A nanobody against a cupin from Alphaproteobacteria

The nanobody covers a patch of beta strands and adjoining loops on its target, a cupin from Alphaproteobacteria. The patch mixes nonpolar side chains with acidic and basic ones, and the binder meets it with both framework and complementarity-determining regions (CDRs). All structures and effects described here are computed, and none comes from a binding experiment.

Target sequence: MAEQQYAKSGKPLGPIGTTILFENEHIRVWDISLPPKGHQPLHEHHHPYLIVPVSEGTSVMRWEDGHERQLVDVPGEVKYREASGGPHELFNLEDTEFKSILVEIKSAGSPK

Starting nanobody: EVQLVESGGGLVQAGGSLRLSCVASGIAIEKLALAWYRQPPGNERDWVATIRGDKLYYADSVKGRFTVSRDNAKNTLYLQMNSLEPEDTATYYCWDAIREIWGQGTLVTVSS

In silico complex, binder last:
């Protein structure tokens, strides 16, 4: 069921990934694919997660207040992130495809 | 151990120029994915510029005014800041995107 989610600001939220690759009671695994110079619209994480880069490159996260964080994607270099910091969007800065695997870690009491 | 030390901050008039330095130790600088960030008073750290290999990336707010460069022999990253504006006032940080290591920061104050 695809019920529209909203940030506290009232802005609509998109999905945190492109395609669900695997899911059980403990984790949900997403493929995140963006074209060259592509953009992932505003989304918000409700679980802590791992990012597993598949493509090499540079991307930028932008929060609603406009501040940005640049990411360097190194294939196989896994990063762990908390579900804090609020909604953000992602920009692929490369002229090549962005591809990453995101693993949500489900926890007791987390909504969604 | 990898360390990043910034220098070159100070007080400058609007329209002026300033060059910041970030000296890396514990690893050859060409093996780092270095970025400049800035934190205006009371705000989040905000991405400014990145150098990775031969590729240069700049935030929209600084394009055309700031230039990042690297001197491998001195193991030093530079940020040349021209046409400075009061909105550029911030503590500037050097950051390694791969290891997520910050320098201590250097304060830049741009007076009108």
């Amino acid at each position: 069921m695809a019920e529209q989610q909203y940030a506290k600001s009232g802005k609509p939220l998109g999905p945190i990934g492109t395609t669900i690759l695997f899911e059980n009671e403990h984790i949900r695994v997403w493929d995140i694919s963006l074209p060259p110079k592509g953009h992932q619209p505003l989304h918000e994480h409700h679980h802590p997660y791992l990012i597993v880069p598949v493509s090499e490159g540079t991307s930028v996260m932008r929060w609603e207040d406009g501040h940005e964080r640049q990411l360097v994607d190194v294939p196989g270099e896994v990063k762990y992130r908390e579900a804090s910091g609020g909604p953000h969007e992602l920009f692929n800065l490369e002229d090549t495809e962005f591809k990453s695997i995101l693993v949500e870690i489900k926890s007791a009491g987390s909504p969604k | 151990e990898v360390q990043l030390v910034e220098s070159g901050g100070g007080l400058v008039q609007a329209g002026g120029s300033l060059r910041l330095s970030c000296v890396a130790s514990g690893i050859a600088i060409e093996k780092l994915a270095l970025a400049w960030y800035r934190q205006p008073p009371g705000n989040e750290r905000d991405w400014v510029a990145t150098i990775r290999g031969d590729k240069l990336y700049y935030a929209d707010s600084v394009k055309g005014r700031f230039t990042v460069s690297r001197d491998n022999a001195k193991n030093t990253l530079y940020l040349q800041m021209n046409s400075l504006e009061p909105e550029d006032t911030a503590t500037y940080y050097c950051w390694d995107a791969i290891r997520e290591i910050w320098g201590q920061g250097t304060l830049v104050t741009v007076s009108s």

Numbering is sequential along each chain and follows no antibody scheme. Each mutant is compared with the parent sequence, meaning the best design up to that point, and every swap is in the binder.

1. R52Y changes a CDR2 arginine that lies against target E56, G57 and V72, forms a salt bridge with E56 and hydrogen-bonds to the backbone of G57 and D73. The calculation strongly disfavors the mutant. No reliable binding mode emerges, probably because a rigid, neutral ring cannot replace a flexible cation beside a carboxylate and backbone carbonyls.

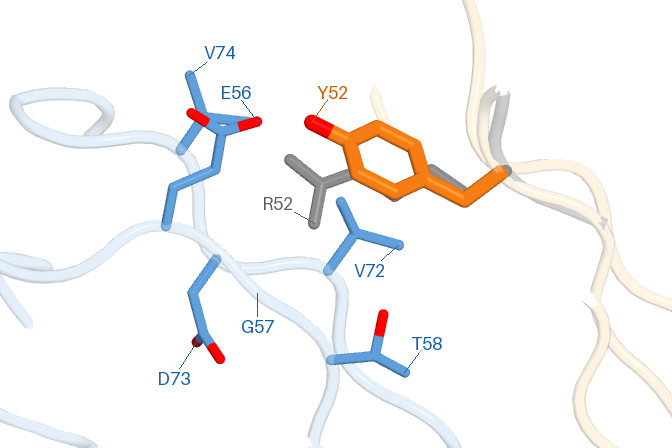
R52Y overlaid on the parent's pose near target E56, G57, V72 and D73, with the old side chain gray, the new one orange and target residues blue. In every panel, a dashed line is a polar contact in that particular model; some don't hold up in repeat predictions, and the text doesn't count them.

2. Y57N replaces a CDR2 tyrosine that rests on target T58 and L93 and hydrogen-bonds to E94. A large predicted loss follows, and the binder can no longer be placed with confidence. Asparagine can still form hydrogen bonds, but it likely lacks the reach and nonpolar area to cover T58 and L93.

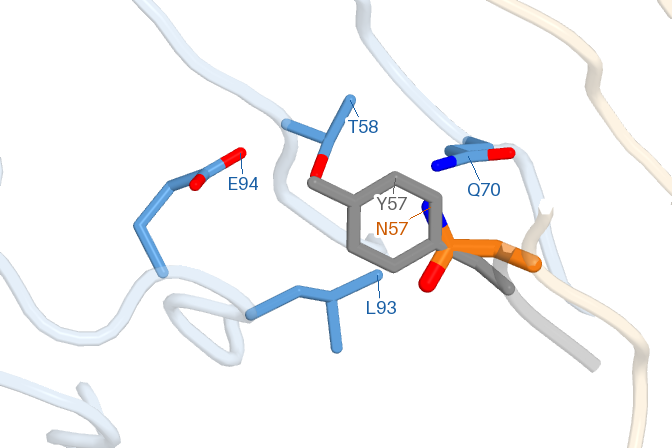
Y57N with target T58, Q70, L93 and E94.

3. Y57F removes only the hydroxyl of that tyrosine, its link to target E94. This mutant is favored and becomes the parent sequence. The ring still covers T58 and L93, so nonpolar contact appears to matter more than the hydrogen bond, which may not repay the cost of stripping water from its partners.

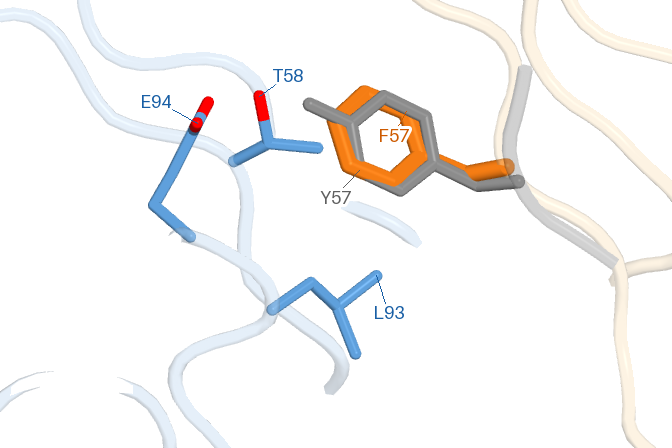
Y57F with target T58, L93 and E94.

4. W95N+A97L alters CDR3, where W95 only grazes target R69 and Q70, while A97 touches V72 and makes a backbone hydrogen bond to K79. The result is a predicted loss. N95 has no stable partner, and L97 keeps V72 but drops the bond to K79. Elsewhere, binder A33 leaves target V72, binder R52 loses the D73 backbone, and binder E100 loses R81. The binder seems to shift, though either swap could be responsible.

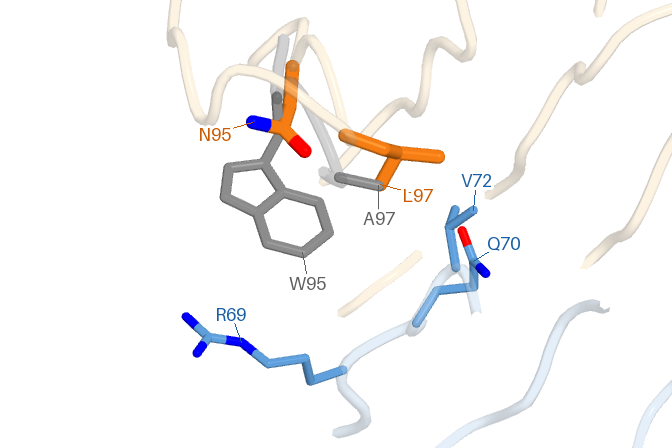
W95N+A97L with target R69, Q70 and V72.

5. F57E puts a carboxylate in place of the ring lying on target T58 and L93. It is heavily disfavored, with no dependable model of the complex. Glutamate is presumably a poor cover for leucine, and it may also be repelled by target E94.

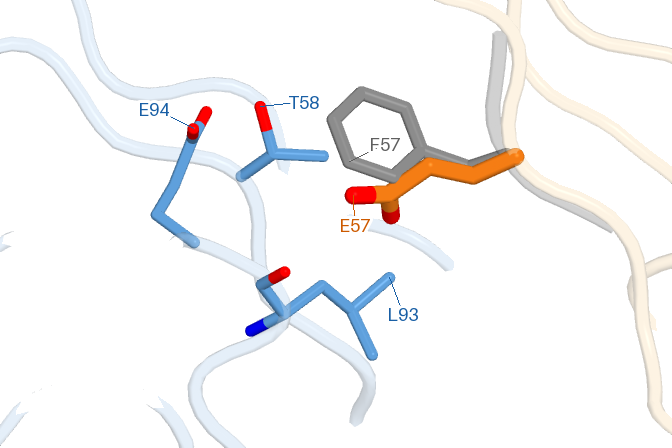
F57E overlaid on the parent's pose beside target T58, L93 and E94.

6. D54S+F57Y changes a CDR2 aspartate with no stable target contact and returns the hydroxyl to the ring on target T58 and L93. The calculation disfavors the pair. S54 finds no partner, while Y57 keeps the ring contacts and regains the hydrogen bond to E94. The loss agrees with the earlier preference for phenylalanine, although this mutant alone cannot separate the swaps.

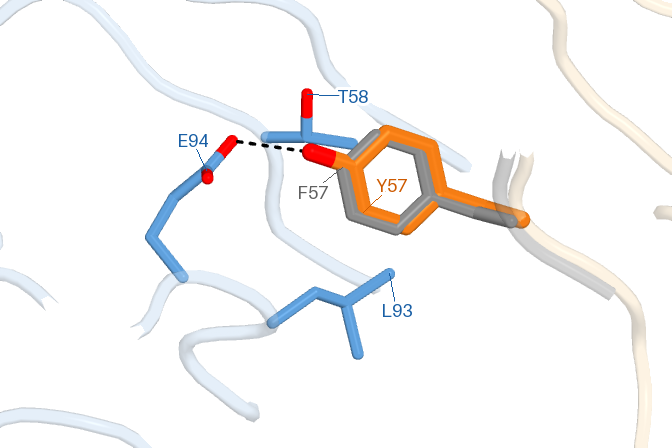
F57Y with target T58, L93 and E94.

7. F57R exchanges the ring on target T58 and L93 for a long cation. The predicted loss is large, and the binder's placement becomes uncertain. Arginine could in principle pair with target E94, yet it fails as glutamate does, suggesting that the site calls for a nonpolar ring over a charge of either sign.

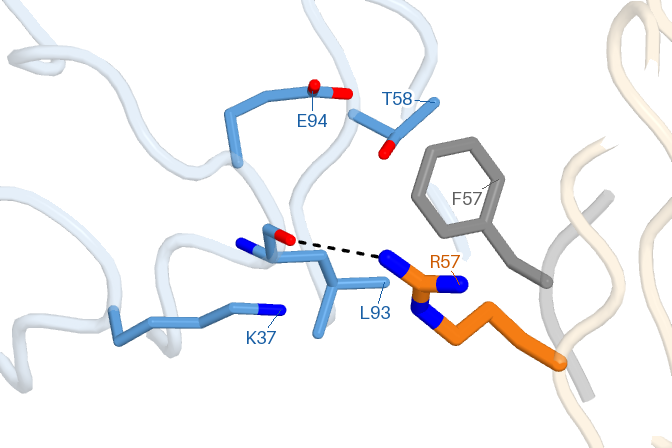
F57R with target K37, T58, L93 and E94.

8. K55Y replaces the CDR2 lysine that forms a salt bridge with target E94. This swap is strongly disfavored and yields no trustworthy complex. The charge pair probably helps hold CDR2 against the target loop, although tyrosine is the only substitute tested.

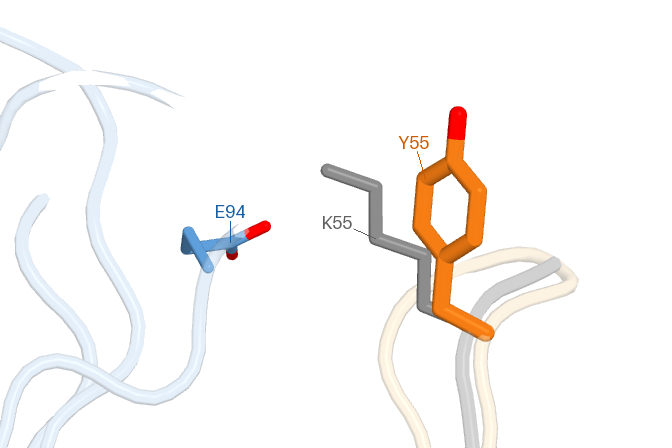
K55Y overlaid on the parent's pose beside target E94.

9. A97V+E100S changes the alanine that contacts target V72 and K79, along with the CDR3 glutamate that pairs with R69, K79 and R81. Together they bring a large predicted loss. The binding mode is unresolved. Removing an anion from this basic cluster is a plausible cause, but the branched valine may also contribute.

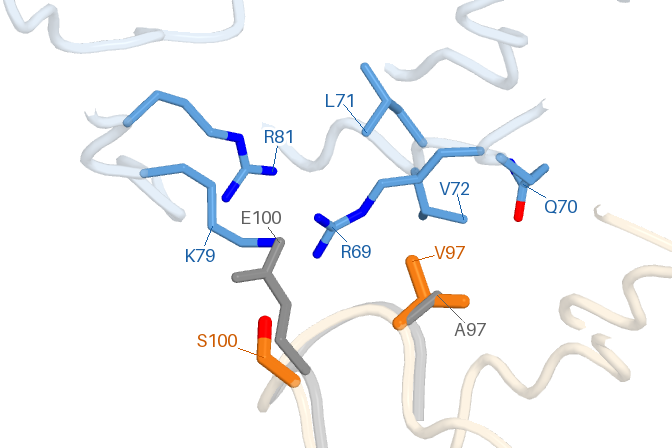
A97V+E100S overlaid on the parent's pose near target R69, V72, K79 and R81.

10. R52K shortens a cation that, in the current parent, touches target V72, pairs with E56 and hydrogen-bonds to T58 and the backbone of G57 and D73. The swap gives a predicted gain and joins Y57F in the parent sequence. K52 gives up D73, keeps the other contacts and adds a salt bridge to E94. Its compact charged tip may fit better between target E56 and E94.

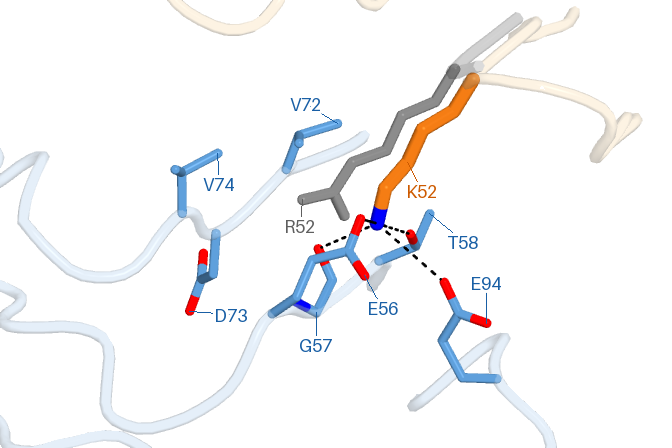
R52K with target E56, G57, T58, V72, D73 and E94.

11. E30S replaces a CDR1 glutamate that has no lasting contact with the target. The prediction is essentially unchanged, and the swap is not retained. Serine makes no contact either, as expected for a position outside the interface.

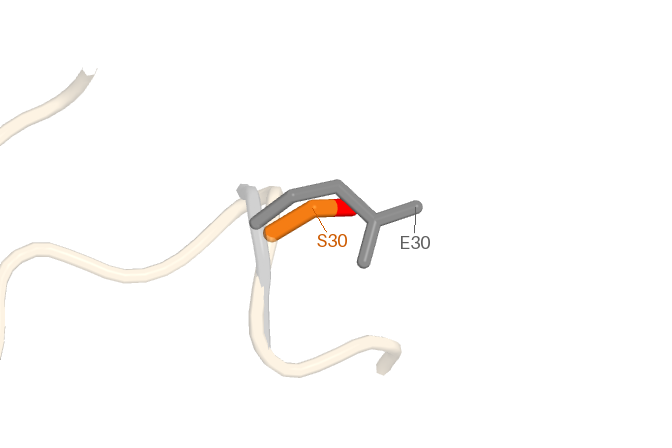
E30S, with no target residue near enough to be drawn.

12. F57T+E100L replaces both the ring on target T58 and L93 and the glutamate paired with R69, K79 and R81. The calculation strongly disfavors this mutant and settles on no clear complex. Threonine offers little nonpolar cover and leucine cannot form salt bridges, so either swap or both could account for the loss.

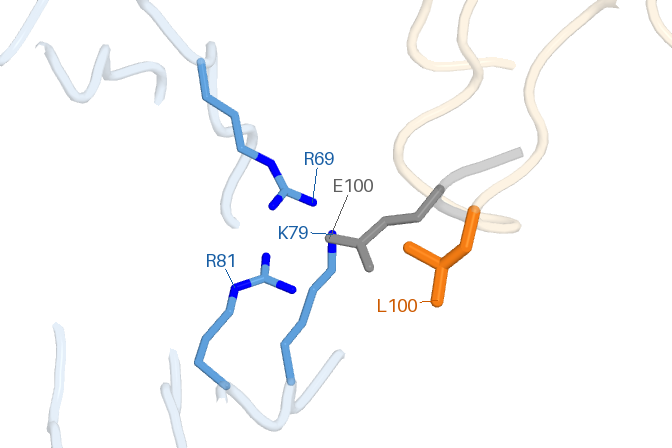
E100L overlaid on the parent's pose beside target R69, K79 and R81.

13. D54S, now on its own, changes the CDR2 aspartate that lacks a target partner. It is neither favored nor disfavored, and the parent keeps D54. S54 also stays clear of the target. This points to F57Y as the source of the loss in mutant 6, though the parent has since acquired K52.

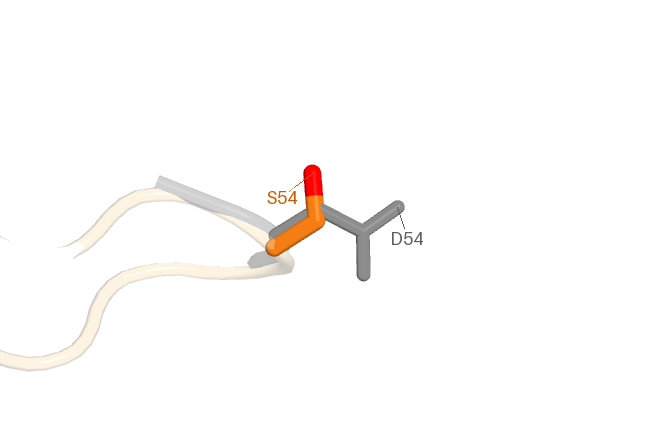
D54S, with no target residue within drawing range.

14. K52L substitutes a hydrocarbon for the lysine that touches target V72, bridges E56 and E94, and hydrogen-bonds to T58 and the G57 backbone. A large predicted loss results, with no credible docking arrangement. Leucine might suit V72 but cannot satisfy the polar groups, which, like R52Y, suggests a need for positive charge.

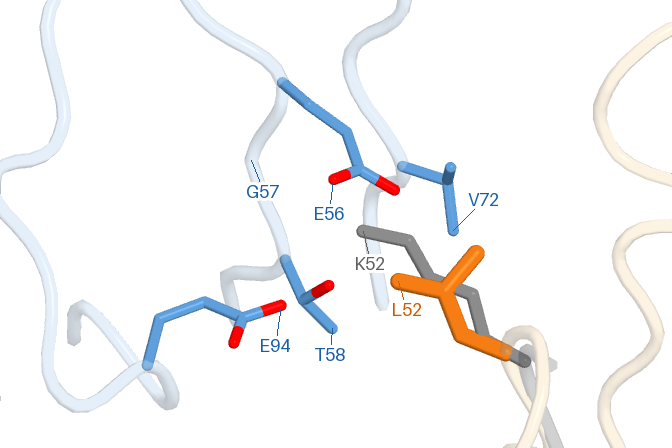
K52L overlaid on the parent's pose near target E56, G57, T58, V72 and E94.

15. A33M+K52N enlarges the CDR1 alanine next to target V72 and makes the residue between E56 and E94 short and neutral. The mutant is sharply disfavored, and its position on the target is undetermined. Loss of the cation would fit the other results at position 52, but crowding by methionine cannot be excluded.

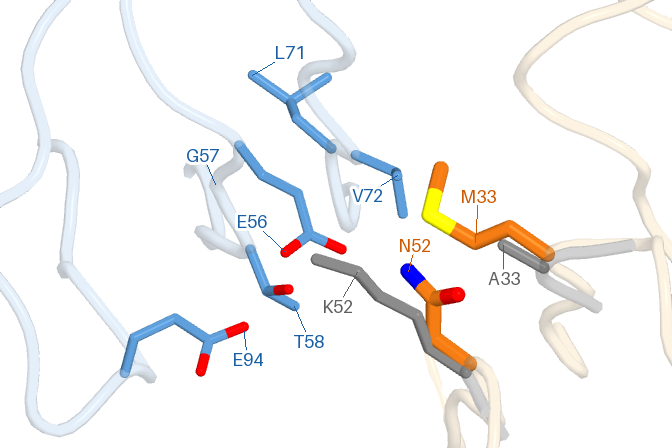
A33M+K52N overlaid on the parent's pose near target E56, T58, L71, V72 and E94.

16. A97N+R99K changes the alanine that contacts target V72 and K79, together with a CDR3 arginine that has no stable partner. The calculation favors the pair, and both swaps are kept. N97 preserves the V72 contact and the backbone bond to K79, K99 remains unengaged, and binder I98 loses its contact with target V74. These contacts do not explain the gain, and neither swap can be credited alone.

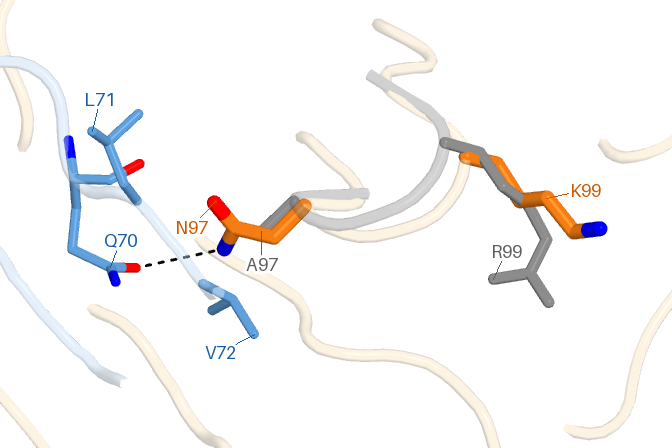
A97N+R99K with target Q70, L71 and V72.

The best design is mutant 16, which carries R52K+Y57F+A97N+R99K. It represents a large predicted gain over the start, and its modelled interface is moderately confident.

Final nanobody: EVQLVESGGGLVQAGGSLRLSCVASGIAIEKLALAWYRQPPGNERDWVATIKGDKLFYADSVKGRFTVSRDNAKNTLYLQMNSLEPEDTATYYCWDNIKEIWGQGTLVTVSS

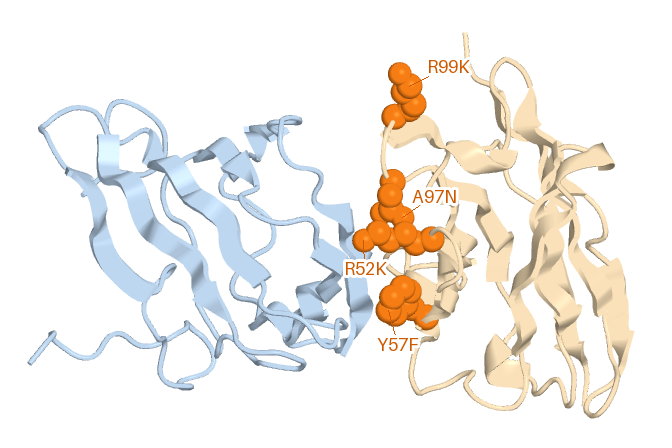
The final complex, with the target pale blue, the binder pale orange and side chains that differ from the start as orange spheres.

For this target, the predictions favor a CDR2 that combines positive charge with a nonpolar ring. Binder position 52 does best with lysine near target E56, T58 and E94, with arginine next, and position 55 appears to need its lysine opposite E94. Position 57 prefers phenylalanine over tyrosine on target T58 and L93. Neutral residues at 52, tyrosine at 55, and small polar or charged residues at 57 are predicted to be costly.

In CDR3, the predictions favor keeping E100 against target K79 and R81, although it is only ever replaced alongside another swap. Target V72 is met by binder A33 and by alanine or asparagine at 97. Mutants with methionine at 33, or leucine or valine at 97, are disfavored, but these too carry second swaps. Serine at binder position 30 or 54 makes little difference.

The rest of the modelled interface is untested. Binder Y37, D46 and W47 hydrogen-bond to the target backbone at E68 and Q70, W47 also covers V60, and binder E44 and T50 meet target H67 and Q70, respectively. These contacts persist from the starting model to the final one and are reasonable to preserve, although binder D46 sits close to the like charge of target E68.